Minibinder variants against bacterial shikimate kinase

The target is a bacterial shikimate kinase, or possibly one domain of it. Its binding site combines hydrophobic side chains and an accessible stretch of strand backbone with neighboring helices and loops that carry aromatic and charged residues.

Target sequence: MTKFLINEQYDVEEPDVSKAFGQGEKRADYADAWKDTGNIVLIGLAGSGKRALSLLLNQEIGLPVVVPENSAEAKRSLDGTRQIVVLDDALVEDLAIQPYIHGAGKVFYLMTDSNTVSERLAIGRSGCDKQELWEKSSARLALMEPVFYSVLHFILPAGNSPEEILGDALEKIAY

The starting design is a three-helix minibinder of 76 residues: SKKMKKLIKKLAKEAYKKMKENGYDLNDKDELMSYVYEVLDENEDELEGEKSALIFDGVFKEVYLLIVKIAKKEQQ

Backbone model:
């Protein structure tokens, strides 16, 4: 009973704040414009394949790969141009960094799930507790995914083959 | 363009309507993507050919963020 009433209210409660402003508004071609810096920013959980994709992109388009190790390096890299920037999820979580990600260029989220990430993190770790890896990955994904969605422009389903992910990325980079 | 931005928001609202009517699981990304594909198919005339992947990502992002916002509001 109460569930149905709440759902109907959500349809009505969304405010219409769209007012026509004067001319001179952004000329974005898409829902969420990116800045034309030439940067390719890769985000996603550890185990999502960011580093592997960065190497493939470097081979295909020749842009340098930068992997910032701290917030100061991340801010400098995000302020640069024509780079492949690989952001560790801990850096994306940093509130001091977040305002600089979306405007740095084309931001690509390597979208994963807990099974894929935990399986990739378990590679080469004989005797690891796979259930614990899954539980940690699930908690991490639940915390970080809303943040990733808040700054991304493009989504790469990272469960696909490396060739499919690369092809998808190259198409979107060409936009 | 402002036209594309409005289209993406319109399609996201349509996808959310389908999700609300049929039920959804935020953790089932394939299910969420299927609703977005359905809305894109129903609106083929309004889509610009080769940019459908970009429109898909924009719509999926908008729907995901809307669902998360609603889910947070319902948790008390």
């Amino acid at each position: 009973m109460t569930k149905f009433l709440i759902n109907e209210q959500y349809d009505v409660e969304e405010p219409d704040v769209s007012k026509a402003f004067g001319q001179g508004e952004k000329r974005a071609d898409y829902a969420d414009a990116w800045k034309d810096t030439g940067n390719i920013v890769l985000i996603g959980l550890a185990g999502s394949g960011k580093r592997a994709l960065s190497l493939l992109l470097n081979q295909e388009i020749g842009l340098p790969v930068v992997v910032p190790e701290n917030s100061a390096e991340a801010k400098r890299s995000l302020d640069g141009t024509r780079q492949i920037v690989v952001l560790d999820d801990a850096l994306v979580e940093d509130l001091a960094i977040q305002p600089y990600i979306h405007g740095a260029g084309k931001v690509f989220y390597l979208m994963t799930d807990s099974n894929t990430v935990s399986e990739r993190l378990a590679i080469g770790r004989s005797g690891c507790d796979k259930q614990e890896l899954w539980e940690k990955s699930s908690a991490r994904l639940a915390l970080m995914e809303p943040v990733f969605y808040s700054v991304l422009h493009f989504i790469l389903p990272a469960g696909n083959s490396p060739e499919e992910i690369l092809g998808d990325a190259l198409e979107k980079i060409a936009y | 363009s402002k036209k594309m931005k409005k289209l993406i928001k319109k399609l996201a609202k349509e996808a959310y309507k389908k999700m609300k009517e049929n039920g959804y699981d935020l953790n089932d990304k394939d299910e969420l993507m299927s609703y977005v594909y359905e809305v894109l198919d129903e609106n083929e005339d309004e889509l610009e050919g080769e940019k459908s992947a970009l429109i898909f990502d924009g719509v999926f992002k908008e729907v995901y963020l809307l669902i998360v916002k609603i889910a947070k509001k319902e948790q008390q």

All structures and binding outcomes here are computer predictions, not measurements.

At the start, the binder's third helix makes most of the contacts, through Leu54, Asp57, Phe60, Lys61, Tyr64, Leu65 and Val68. Its N-terminus and first helix meet the target loop from Ala28 to Ala31, while Lys29 on its second helix reaches target Met111 and Glu145. Each variant is made from the running best, initially this design, and all mutations are in the binder.

Changing tyrosine 16 to lysine, in the first helix, scores below the running best. The tyrosine has no stable contact with the target, and the lysine only grazes target Ile6 and Asp11 as the binder shifts. These contacts do not explain the drop.

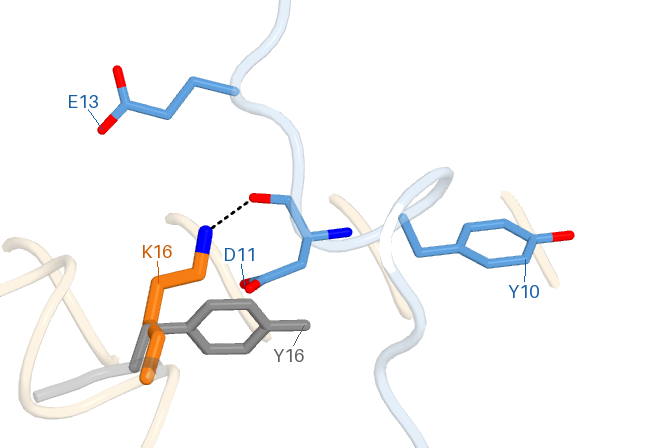
Tyrosine 16 (gray) to lysine (orange), with target Tyr10, Asp11 and Glu13 in blue. Here and below, any dashes link polar atoms that lie close in one sampled model; only those that persist from model to model count as bonds in the text.

A third-helix variant with aspartate 57 to valine, lysine 61 to methionine and glutamate 74 to aspartate scores far below the running best. Binder Asp57 and Lys61 form salt bridges with target Lys172 and Asp32, and hydrogen bond to the backbone of target Ile155 and Leu152, respectively. Binder Glu74 has no steady partner. The variant cannot be placed reliably on the target, plausibly because valine and methionine side chains can make none of those polar bonds.

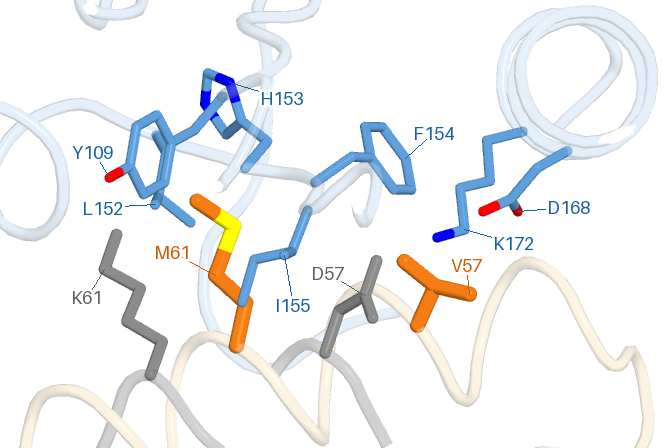
Lysine 61 to methionine and aspartate 57 to valine, overlaid on the earlier pose near target Leu152, Ile155 and Lys172.

Pairing methionine 4 to leucine with aspartate 57 to alanine is predicted to weaken binding greatly. In the running best, binder Met4 rests against target Asp29 and Tyr30, and binder Asp57 against target Phe154 and Ile155. No dependable pose emerges for the variant. Loss of the aspartate's carboxylate is the likelier cause, though the two mutations are not separated.

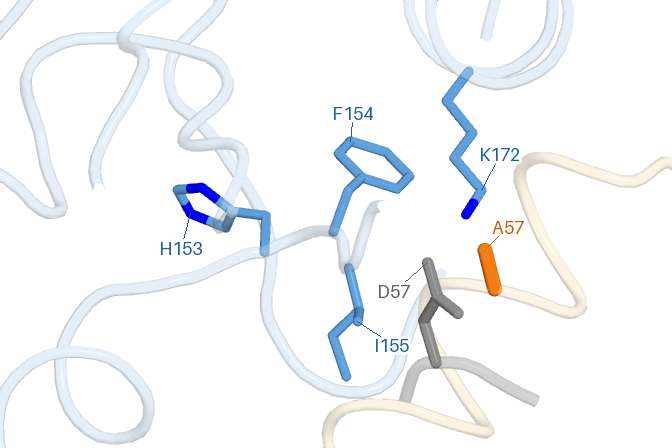
Aspartate 57 to alanine, overlaid on the earlier pose near target Phe154, Ile155 and Lys172.

Lysine 20 to serine together with lysine 29 to methionine scores below the running best. Binder Lys20, in the first helix, has no lasting target contact, whereas Lys29 lies against target Met111 and pairs with target Glu145. Methionine keeps a long chain but gives up the charge. The variant's pose is uncertain, so the drop cannot be assigned to that salt bridge.

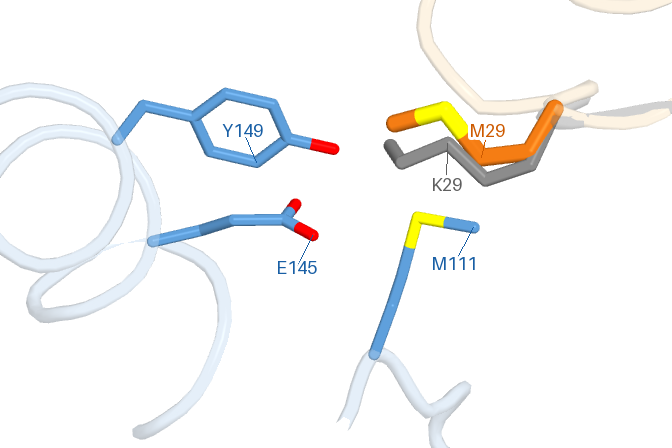
Lysine 29 to methionine, overlaid on the earlier pose near target Met111, Glu145 and Tyr149.

On its own, lysine 61 to glutamate scores far below the running best. The lysine lays its hydrocarbon chain against target Tyr149 and Leu152, while its amino group bonds to target Asp32 and the Leu152 backbone. The variant has no reliable pose. Glutamate cannot donate that hydrogen bond and probably repels Asp32, which suggests this spot needs a positive donor.

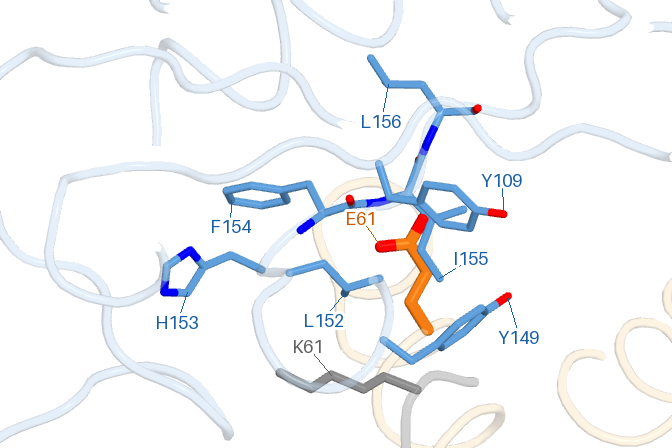
Lysine 61 to glutamate, overlaid on the earlier pose near target Tyr149, Leu152 and His153.

With tyrosine 16 to tryptophan, predicted binding is about unchanged, and the mutation is not kept. Neither ring engages the target steadily. The binder shifts, parting its Lys5 from target Ala31 and its Leu54 from target Tyr30, so those particular contacts appear dispensable.

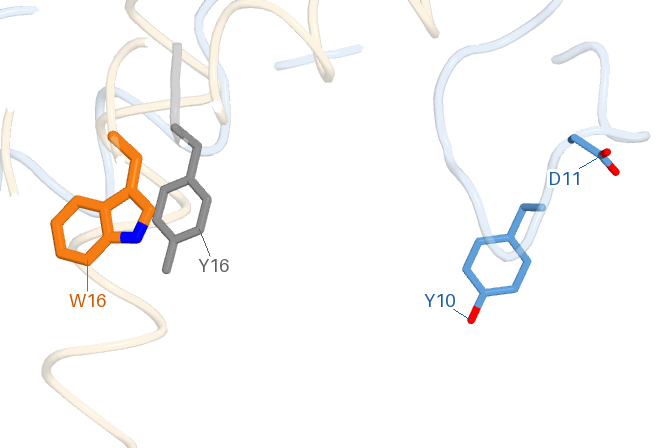
Tyrosine 16 to tryptophan, with target Tyr10 and Asp11.

Combining aspartate 57 to alanine, isoleucine 70 to leucine and glutamate 74 to leucine is predicted to weaken binding sharply. Binder Ile70 and Glu74 lie late in the third helix without stable target contacts. The failure to find a credible pose therefore points again toward Asp57 and its bonds to target Ile155 and Lys172.

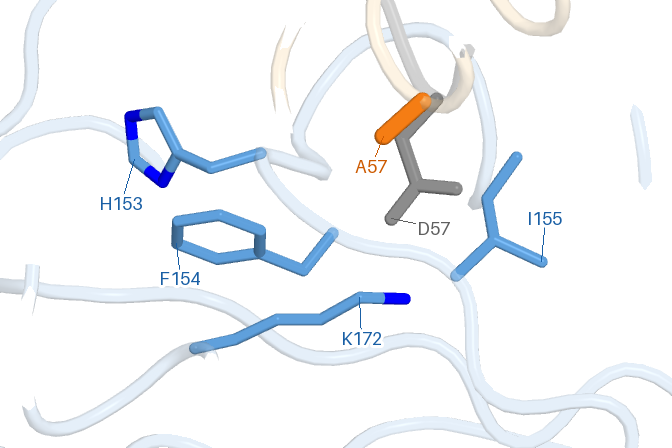
Aspartate 57 to alanine, set on the earlier pose beside target His153, Phe154, Ile155 and Lys172.

The variant with lysine 51 to methionine, leucine 54 to glutamate and lysine 73 to leucine scores far below the running best. Binder Lys51, in a loop, only brushes target Tyr175, and binder Lys73 has no steady partner. Leu54, however, nestles among target Tyr30, Trp34, Phe154 and Tyr175. The variant's placement is unresolved, but the cost of burying a charge among these aromatic rings is a likely explanation.

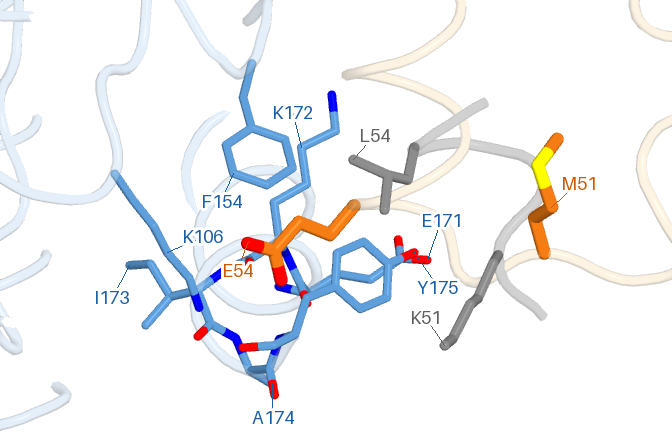
Leucine 54 to glutamate and lysine 51 to methionine, overlaid on the earlier pose near target Phe154, Lys172 and Tyr175.

Glutamate 74 to aspartate alone scores about level with the running best and is not carried forward. The glutamate has no stable contact, and the aspartate just skims target Tyr10. A shift in pose removes some packing on target Tyr30 and Ala31 at no evident cost. This suggests that the earlier variant containing this mutation suffered from its changes at positions 57 and 61.

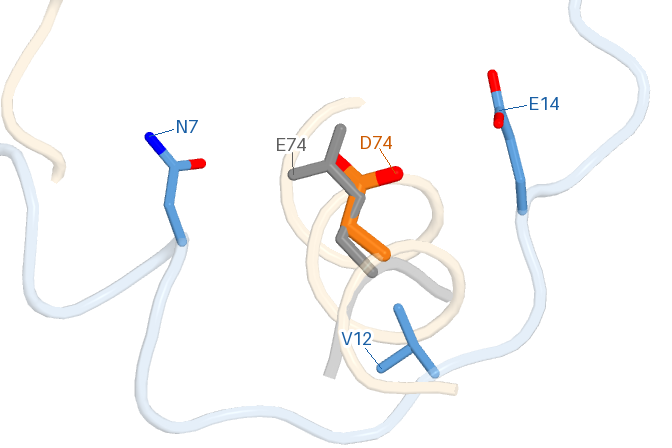
Glutamate 74 to aspartate, with the old binder overlaid on the new pose near target Asn7, Val12 and Glu14.

Mutating leucine 65 to tryptophan, in the third helix, is predicted to weaken binding greatly. The leucine sits against target Tyr149, while the tryptophan variant finds no convincing pose. The much larger ring may not fit where the helix meets the target.

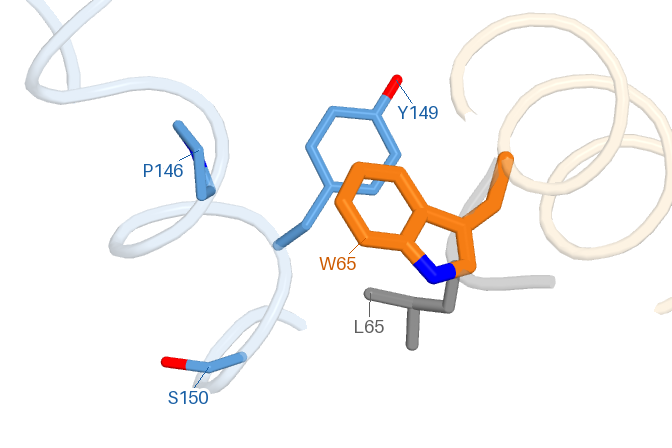
Leucine 65 to tryptophan, with target Pro146, Tyr149 and Ser150.

Lysine 29 to alanine with phenylalanine 60 to methionine scores above the running best, and both mutations are carried forward. Binder Ala29 still touches target Met111 but loses the salt bridge to target Glu145. Binder Met60 keeps the phenylalanine's contacts with target Met111 and Ile155 and gives up target Tyr149. The pose moves, bringing binder Met33 onto Met111 as well. A flexible methionine may let the helices settle better than a rigid ring does, although neither mutation is tested alone.

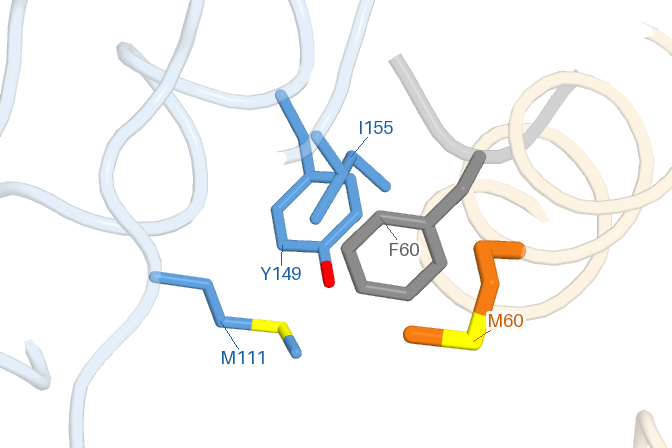
Phenylalanine 60 to methionine, with target Met111, Tyr149 and Ile155.

In this new background, aspartate 57 to alanine by itself scores far below the running best. Alanine can neither hydrogen bond to the backbone of target Ile155 through its side chain nor pair with target Lys172, and no trustworthy pose remains. This isolates what the combined variants suggest: losing Asp57 is enough for a large predicted loss.

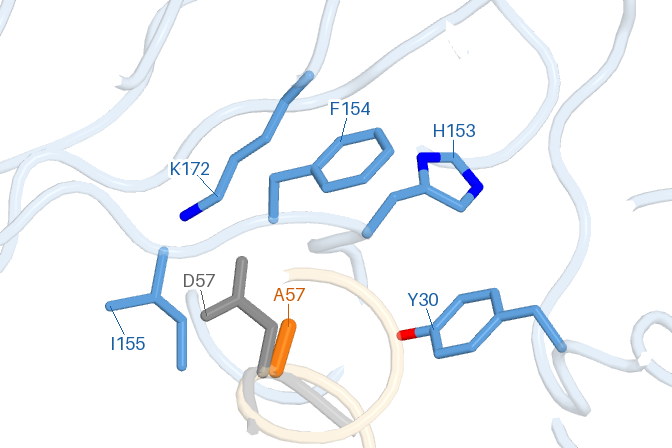
Aspartate 57 to alanine, overlaid on the earlier pose near target Tyr30, Phe154, Ile155 and Lys172.

Methionine 4 to arginine, in the first helix, is predicted to strengthen binding and joins the running best. By this stage Met4 has no steady target contact, and the arginine makes none either. The binder shifts, but the contacts offer no explanation for the gain.

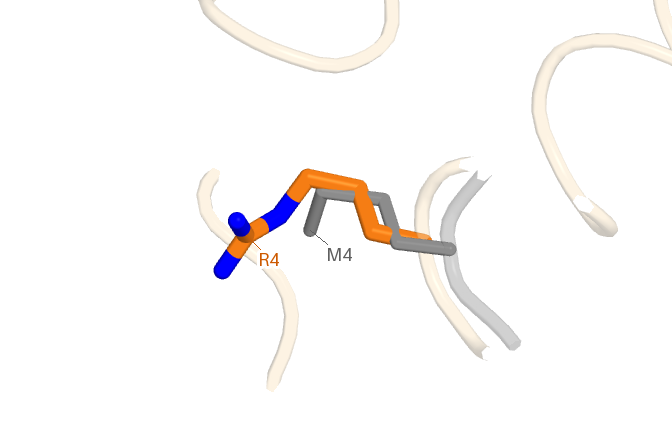
Methionine 4 to arginine, with the old binder overlaid on the new pose and no target residue near enough to draw.

A variant carrying lysine 5 to serine, alanine 29 to lysine and glycine 58 to alanine scores above the running best and replaces it. Binder Ser5 gives up the lysine's contact with target Ala28. The restored Lys29 keeps target Met111, adds target Thr112 and regains the salt bridge to target Glu145. Binder Ala58 meets target Tyr30, where glycine has no stable contact, and alanine may also steady the third helix.

As the pose adjusts, binder Arg4 reaches target Asp29, binder Asn27 hydrogen bonds to the backbone of target Ser114, and binder Met33 meets target Pro157, while binder Lys51 leaves target Tyr175. The gain cannot be credited to any one of the three mutations.

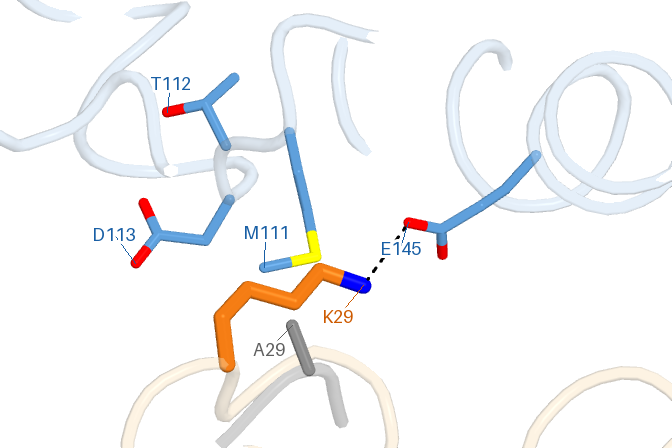
Alanine 29 to lysine, with target Met111, Thr112, Asp113 and Glu145.

Asparagine 27 to serine plus alanine 53 to tyrosine scores far below the running best. In the loop before the binder's second helix, the shorter serine loses the hydrogen bond to target Ser114 and only grazes target Asp113. On the third helix, Tyr53 presses against target Glu171 and Lys172, which alanine merely brushes. The binder moves, its Leu26 meeting target Phe4 and its Leu54 leaving target Trp34. The lost bond, the added bulk or both could be responsible.

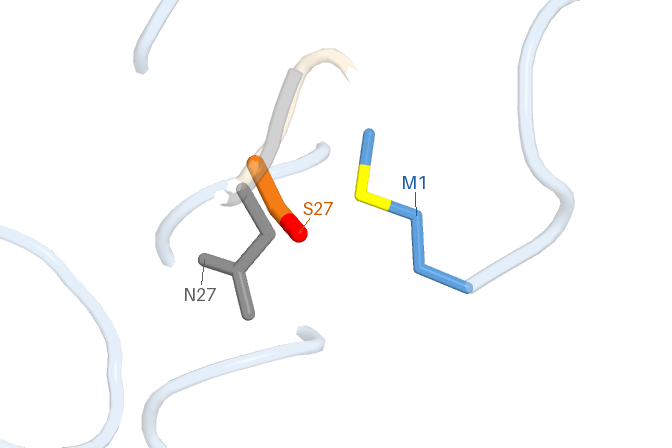
Asparagine 27 to serine, with the old binder overlaid on the new pose and target Met1 drawn.

Leucine 54 to valine leaves predicted binding about the same, so the running best keeps leucine. In a shifted pose, valine retains target Phe154 and Tyr175 and trades target Ala31 and Trp34 for Tyr30. The aromatic patch seems to accept a smaller side chain that remains hydrophobic.

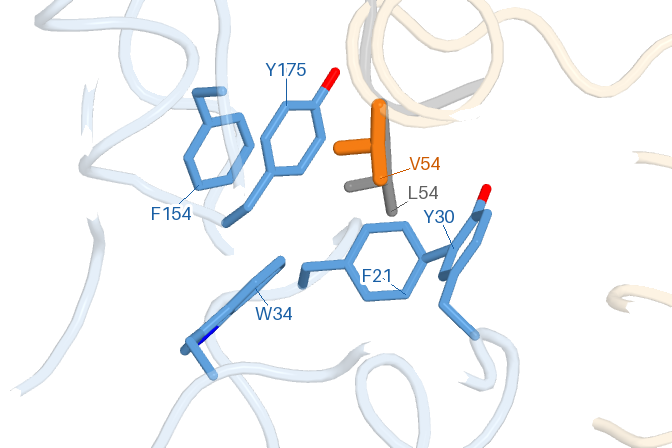
Leucine 54 to valine, with the old binder overlaid on the new pose near target Tyr30, Trp34, Phe154 and Tyr175.

Together, lysine 29 to tryptophan, aspartate 57 to phenylalanine and tyrosine 64 to tryptophan are predicted to weaken binding severely. They remove the charged partners of target Glu145 and Lys172 and enlarge the ring that lies on target Glu145, Pro146 and Tyr149. The variant cannot be positioned with confidence. Losing Asp57 could account for this, so little can be inferred about either tryptophan.

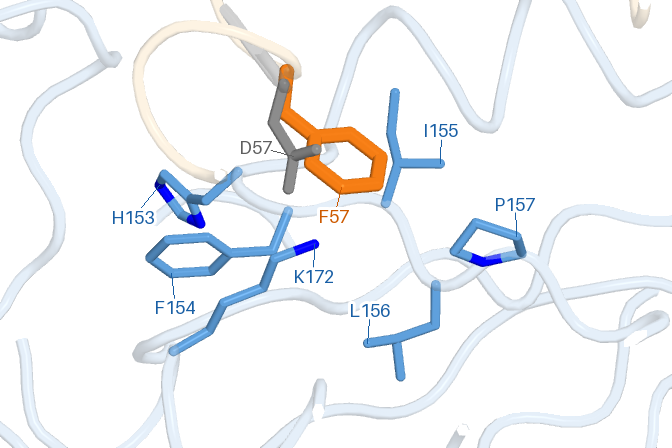
Aspartate 57 to phenylalanine, overlaid on the earlier pose near target Phe154, Ile155 and Lys172.

The best design overall carries methionine 4 to arginine, lysine 5 to serine, glycine 58 to alanine and phenylalanine 60 to methionine, with lysine back at position 29. It scores far above the starting design, and its interface is predicted with confidence.

Final sequence: SKKRSKLIKKLAKEAYKKMKENGYDLNDKDELMSYVYEVLDENEDELEGEKSALIFDAVMKEVYLLIVKIAKKEQQ

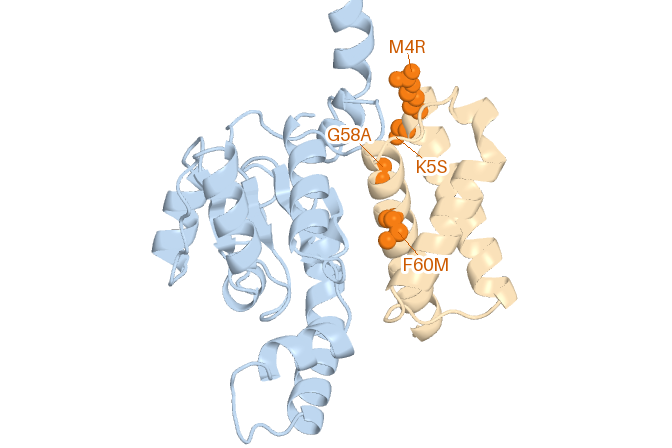
The final complex, with the target in pale blue, the binder in pale orange and side chains that differ from the start as orange spheres.

The predictions favor a binder whose third helix presents two charged side chains that also bond to the target's backbone: aspartate at 57 for target Lys172 and Ile155, and lysine at 61 for target Asp32 and Leu152. Single mutations support both. Around them, the favored side chains are hydrophobic and modest in size, with leucine or valine at 54 against the aromatic patch and leucine over tryptophan at 65. Alanine at 58, facing target Tyr30, and methionine at 60, facing target Met111 and Ile155, are supported only in combination with other mutations.

Toward the edges, arginine is favored over methionine at 4, and in the final design it forms a salt bridge with target Asp29. That design also keeps binder Asn27 for the backbone of target Ser114, binder Lys29 for target Glu145 and binder Tyr64 for target Pro146 and Tyr149, though none is tested alone. The predictions argue against removing the carboxylate at 57, reversing the charge at 61 or placing tryptophan at 65 and, less certainly, against a charge at 54 or a large ring at 53.